# A Nanobody at the Arg57 Loop of a DUF2147 Domain

The target is a DUF2147 domain-containing protein from Sphingomonadales; the sequence shown may be one domain of it. The binder is a nanobody, a single antibody domain that reaches its target mainly through three loops, CDR1, CDR2 and CDR3.

Target sequence: MKRISMAAACALACMGVSQTARAQSGVLGRWLTDDGAGVVKIESCGRTLCGKLVSVRDPKAPDRDINNPDPDKRQRPLVGISILTGLVRDDDGWGDGRVYDPKAGRSYRASISLAEDGRLDVTGCVLFLCRTKHWTRLEEKSG

Starting nanobody: QVQLQESGGGLVQPGGSLRLSCAASGTFFDDSELGWYRQAPGKERELVASIYGDGITYYAESVEGRFTISRDNVKNTLYLQMNSLKPEDTAMYYCRDITRNSWGQGTQVTVSS

## The site and the first template

Structures and binding outcomes alike come from a structure prediction model's scoring of the interface; nothing here is measured.

The site combines target strand residues (Arg30, Val39, Val54, Ser55, Val56) with loop residues, notably Arg57 to Lys60, Asp63 and Leu138 to Glu140. It is a mixed surface: basic at Arg30, Arg57 and Lys60, acidic at Asp63, Glu139 and Glu140, and greasy at the valines and Leu138.

In the starting model, Arg57 of the target is the hub. Binder Glu33 in CDR1 forms a salt bridge with it, while Leu47, Tyr58 and Ile98 pack against it. Around this hub, binder Asp54 pairs with target Arg30, Glu44 with Lys60, and Asn101 hydrogen-bonds to Asp63. Framework residues Tyr37 and Trp103 cover target Pro59. This nanobody is the first template. Each variant is compared with the current template, which is replaced only when a variant is predicted to bind better.

## CDR3 and CDR2 around Arg57

Ile98→Tyr probably impairs binding, and by a wide margin. In the template, Ile98 sits in CDR3 and packs on target Arg57. With tyrosine there, the model finds no reliable placement for the nanobody, so no new contacts can be read. Tyrosine is larger than isoleucine, and its bulk may be hard to fit here. The template is unchanged.

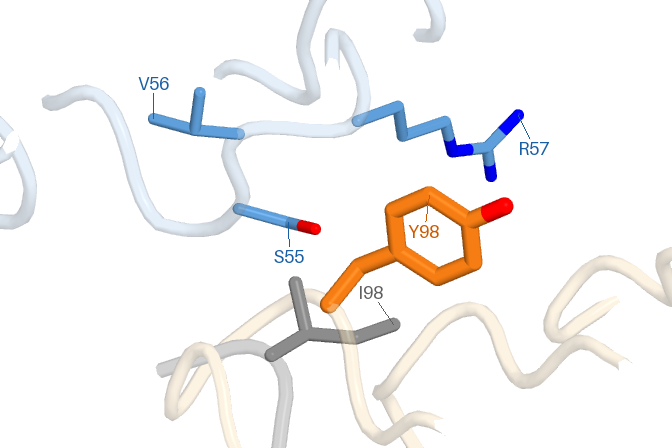
Ile98→Tyr near target residues Ser55, Val56 and Arg57, with the old side chain in gray, the new one in orange and the target's residues in blue. Dashes in these pictures mark polar contacts in a single prediction; the description keeps to bonds found in a majority of the models.

Computed against the template, Thr57→Ser is flat for binding. Thr57 lies in CDR2 at the rim of the site, only grazing target Glu139 and Lys141, and serine does the same. The change removes one methyl group and keeps the hydroxyl, so there is probably little to gain or lose. The template stays in place.

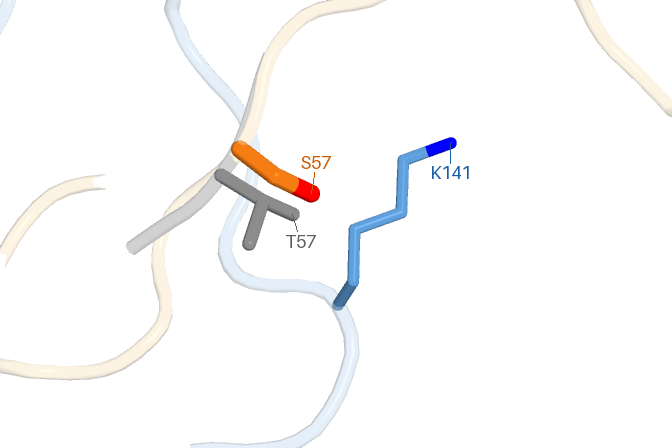
Thr57→Ser in CDR2, beside target Lys141.

Introduced into the same template, Thr57→Tyr is predicted to produce no net change in binding to the target. Here the contacts do shift: the larger tyrosine packs on target Lys141, where threonine made only glancing contact. The added contact brings no computed benefit, perhaps because it lies at the edge of the interface. The variant is not carried forward.

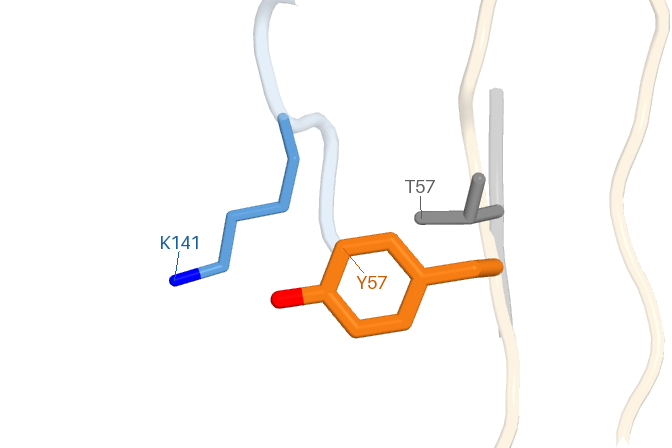
Thr57→Tyr in CDR2, beside target Lys141.

Tyr58→Leu, one position along CDR2, probably impairs binding severely. Tyr58 packs on target Arg57 and Leu138 in the template; the leucine variant has no dependable predicted pose. Leucine remains hydrophobic but lacks the aromatic ring and hydroxyl, which suggests that greasiness alone is not enough beside Arg57. The template keeps its tyrosine.

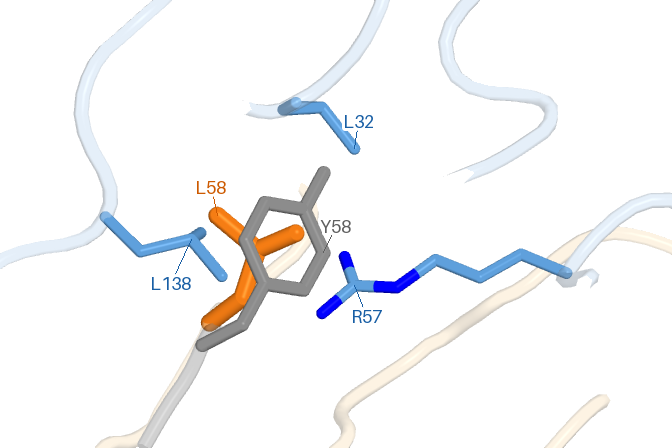
Tyr58→Leu, with target residues Leu32, Arg57 and Leu138.

Computed against the template, Asn101→Lys is strongly negative for binding. Asn101, in CDR3, hydrogen-bonds to target Asp63 and packs against it. A lysine might be expected to suit an acidic partner, yet the model offers no trustworthy pose in which that pairing could be seen. The contacts therefore do not explain the loss, though they do show that opposite charge is no guarantee of a fit. Asn101 remains.

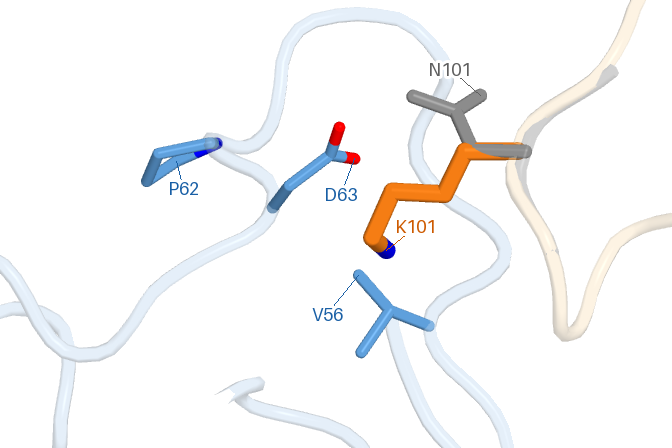
Asn101→Lys laid onto the earlier design's pose, near target residues Val56, Pro62 and Asp63.

Introduced into the template, Ile98→Asn is predicted to produce a gain in binding to the target. The packing of Ile98 on Arg57 gives way to a hydrogen bond between the backbone of residue 98 and the backbone of target Val56. Nearby, the Thr99 side chain gains a hydrogen bond to the backbone of Val54, and Ile56 now also packs on Glu139. A compact polar side chain may simply suit this spot better than a bulky hydrophobic or aromatic one. This variant becomes the new template, with Asn98.

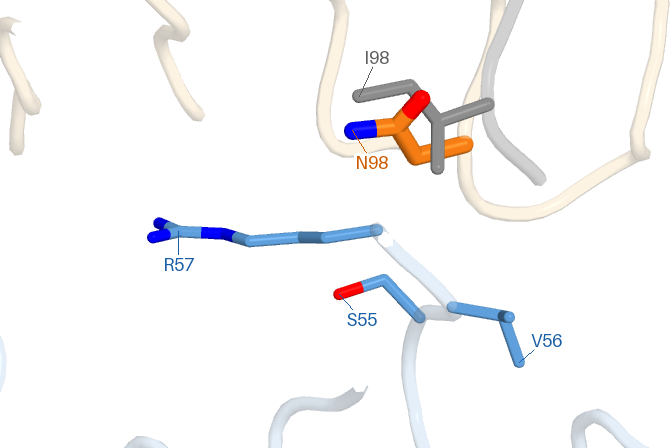
Ile98→Asn, with target residues Ser55, Val56 and Arg57.

## CDR2 along Leu138 to Glu140

Ile56→Gly + Thr57→His + Tyr58→Glu probably impairs binding. Ile56 packs on target Leu138, Glu139 and Glu140; glycine, with no side chain beyond hydrogen, only brushes Glu139 and Lys141. Position 57 has no steady contact before or after. Glu58 exchanges tyrosine's packing on Arg57 for a salt bridge with it, and packs on Leu138. The new ion pair evidently does not make up for the combined losses, but the share of each change cannot be separated. The Asn98 template stands.

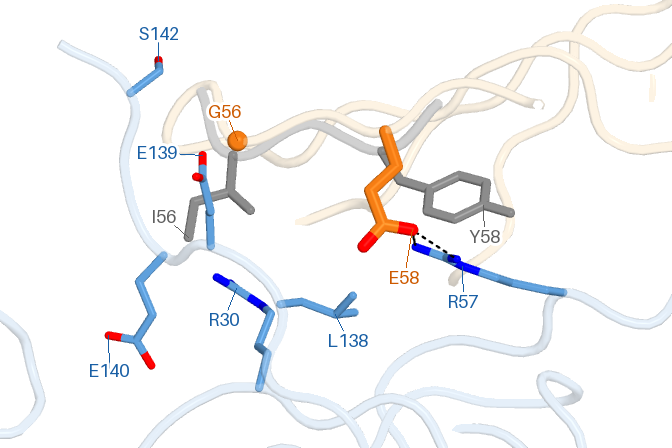
Ile56→Gly and Tyr58→Glu, with target residues including Arg57, Leu138, Glu139 and Glu140.

Computed against the template, Ile56→Asn is strongly negative for binding. This variant tests position 56 alone. Asparagine still packs on target Leu138, and its side chain gains a hydrogen bond to the backbone of Glu139, but the packing on Glu139 and Glu140 is gone. A likely reason is that a polar side chain is a poor substitute for a hydrophobic one against Leu138. Ile56 is kept.

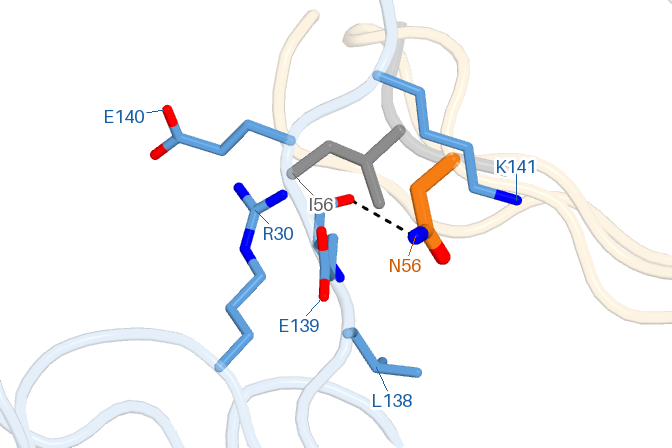
Ile56→Asn, with target residues Arg30, Leu138, Glu139, Glu140 and Lys141.

## CDR1 and the Arg30 corner

Introduced into the template, Glu33→Gln is predicted to produce a large loss in binding to the target. Glu33 does several jobs at once: it hydrogen-bonds to target Ser55, packs on Ser55 and Arg57, and forms a salt bridge with Arg57. Glutamine is nearly the same size but neutral, so it cannot form that salt bridge. The model gives no settled pose for the variant, but loss of the charge is the likeliest reason. The template retains Glu33.

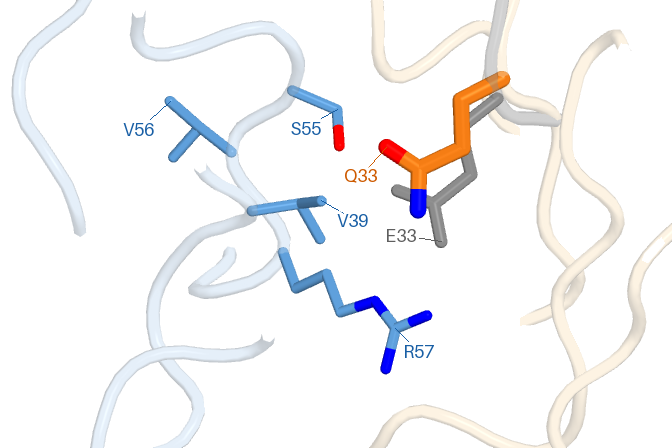
Glu33→Gln laid onto the earlier design's pose, near target residues Val39, Ser55, Val56 and Arg57.

Asp54→Glu, in CDR2, is predicted to improve binding. The contacts rearrange rather than simply accumulate. Asp54 loses its salt bridge with target Arg30, and Glu54 makes no steady contact of its own. Instead, binder Asp31 in CDR1 forms salt bridges with target Arg30 and Lys41. Tyr52 packs on Val54 but gives up a hydrogen bond to Ser55. The predicted gain may come from this second acidic residue taking over at the basic corner. The variant becomes the template, now with Glu54 and Asn98.

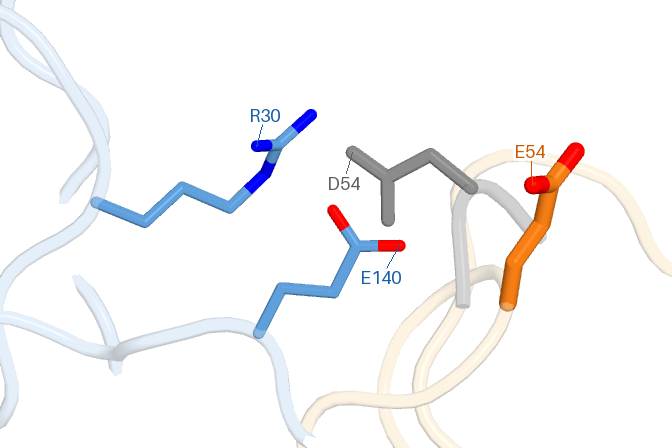
Asp54→Glu, with target residues Arg30 and Glu140.

Computed against this template, Asp30→Ser + Glu54→Asp + Asn98→Ile is strongly negative for binding. Asp30 and Glu54 have no steady target contact in the template, whereas Asn98 packs on target Val56 and shares a backbone-to-backbone hydrogen bond with it. No reliable pose emerges for the variant. Two of the changes restore residues that earlier gains had replaced, which fits the direction of the result, but no single change can be held responsible. The template is retained.

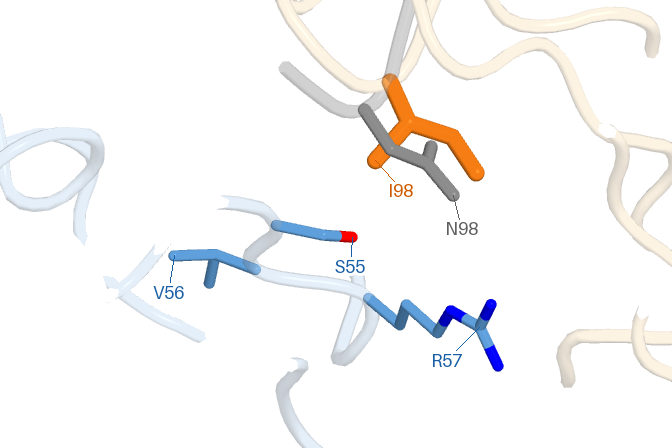
Asn98→Ile, with target residues Ser55, Val56 and Arg57.

## CDR2 and CDR3 against the strands

Introduced into the template, Tyr52→Asp is predicted to produce a large loss in binding to the target. Tyr52 packs across target Arg30, Val54 and Leu138. Asp52 gains a salt bridge with Arg30, but Asp31 loses its salt bridges with Arg30 and Lys41, and Ile56 no longer packs on Leu138. A small charged side chain probably cannot replace the aromatic surface that covers Val54 and Leu138. Tyr52 stays.

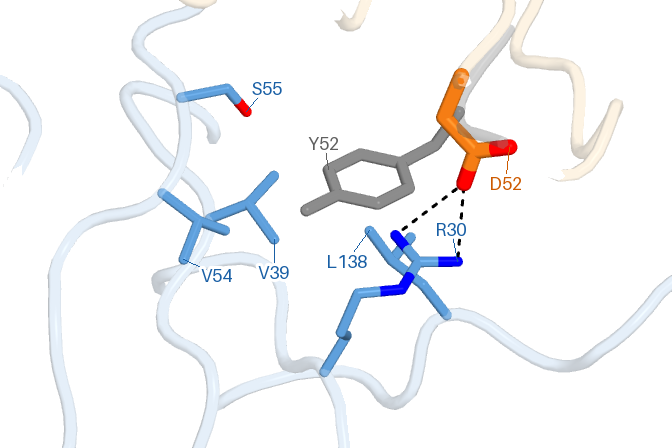
Tyr52→Asp, with target residues Arg30, Val39, Val54, Ser55 and Leu138.

Arg96→Val, in CDR3, probably impairs binding to a large extent. The Arg96 side chain hydrogen-bonds to the backbone of target Val56 and Arg57. Valine's hydrocarbon side chain can form no hydrogen bonds, which plausibly accounts for the loss, although the variant's own pose is too uncertain to inspect. Arg96 is kept.

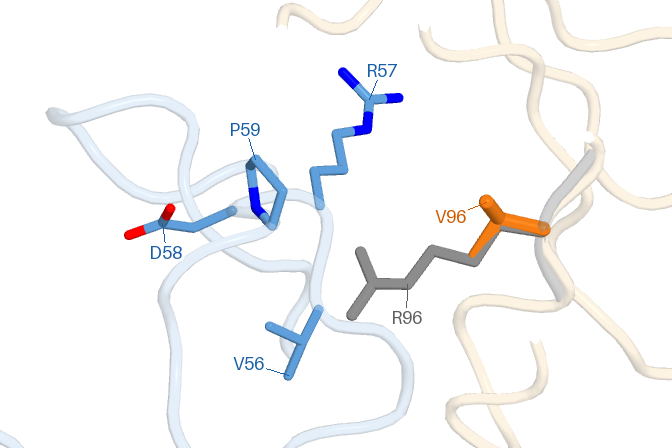
Arg96→Val laid onto the earlier design's pose, near target residues Val56, Arg57, Asp58 and Pro59.

Computed against the template, Gly55→Trp + Ile56→Arg + Asn101→Lys is strongly negative for binding. Gly55 only skims target Glu140 and Lys141, Ile56 packs on Leu138, Glu139 and Glu140, and Asn101 hydrogen-bonds to Asp63. None of the replacements can be placed with assurance. Asn101→Lys was already predicted to be costly alone in the first template, so it may contribute here, but the three effects remain entangled. The template is again unchanged.

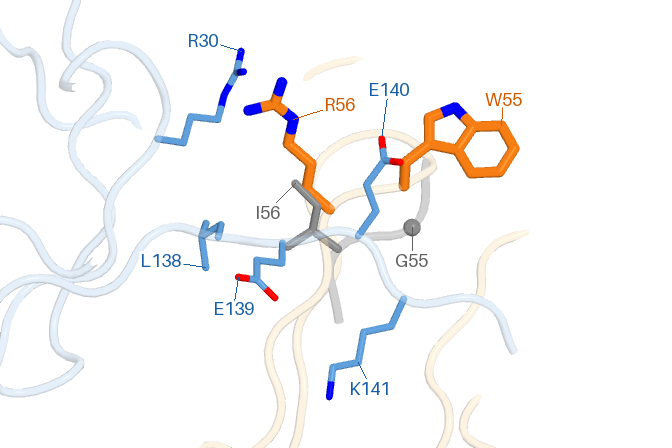
Ile56→Arg and Gly55→Trp, with target residues Arg30, Leu138, Glu139, Glu140 and Lys141.

Introduced into the template, Tyr52→Trp + Glu54→Asp + Thr57→Ser is predicted to produce a gain in binding to the target. Trp52 keeps tyrosine's packing on target Arg30, Val54 and Leu138 and extends it to Val39 and Ser55. Asp54 forms a salt bridge with Arg30, while Asp31 loses its pairings with Arg30 and Lys41. Ser57 has no steady contact. The larger aromatic surface of tryptophan is a plausible source of the gain, but the changes were not separated. This variant becomes the template.

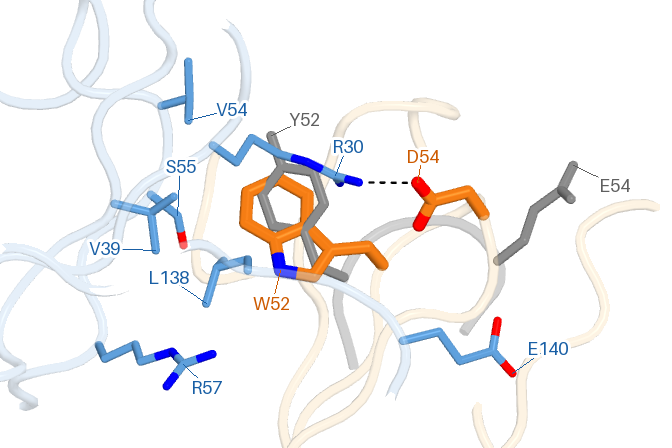
Tyr52→Trp and Glu54→Asp, with target residues including Arg30, Val39, Val54, Ser55 and Leu138.

## The resulting interface

The last template is the best design overall, and its predicted binding is far better than that of the starting nanobody. It differs from the start at three positions: Trp52, Ser57 and Asn98. Position 54 has returned to aspartate.

Final nanobody: QVQLQESGGGLVQPGGSLRLSCAASGTFFDDSELGWYRQAPGKERELVASIWGDGISYYAESVEGRFTISRDNVKNTLYLQMNSLKPEDTAMYYCRDNTRNSWGQGTQVTVSS

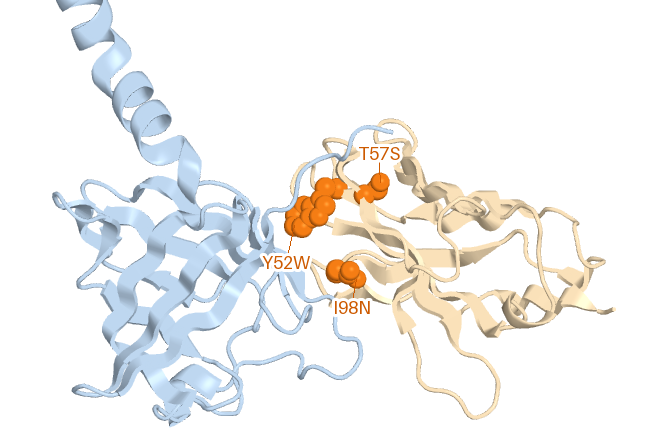
The whole final complex, with the target in pale blue, the binder in pale orange and the side chains that differ from the start as orange spheres.

## What this target wants from a binder

The predictions favor a binder that surrounds target Arg57 with varied chemistry: a negative charge at position 33, an aromatic ring at 58, and a side chain at 96 that can hydrogen-bond to the target backbone. Neutral Gln33, aliphatic Leu58 and Val96 are each expected to cost a great deal. At position 98, asparagine is favored over isoleucine, and tyrosine is best avoided.

Along the strands and Leu138, position 52 calls for a broad aromatic side chain; tryptophan looks promising, though it was tested only in company, and aspartate is a poor choice. Position 56 should stay hydrophobic, since asparagine alone is predicted to be harmful, and the glycine and arginine combinations also lose.

Near target Arg30, the predictions support an acidic residue at 54, the only kind tried there, but whether aspartate or glutamate is better appears to depend on its neighbors. Asparagine at 101 is favored opposite Asp63; lysine is not, despite its charge. Position 57 is permissive: serine and tyrosine each leave predicted binding unchanged when tested alone. The broader lesson is that a new salt bridge or hydrogen bond does not reliably repay the loss of well-fitted packing.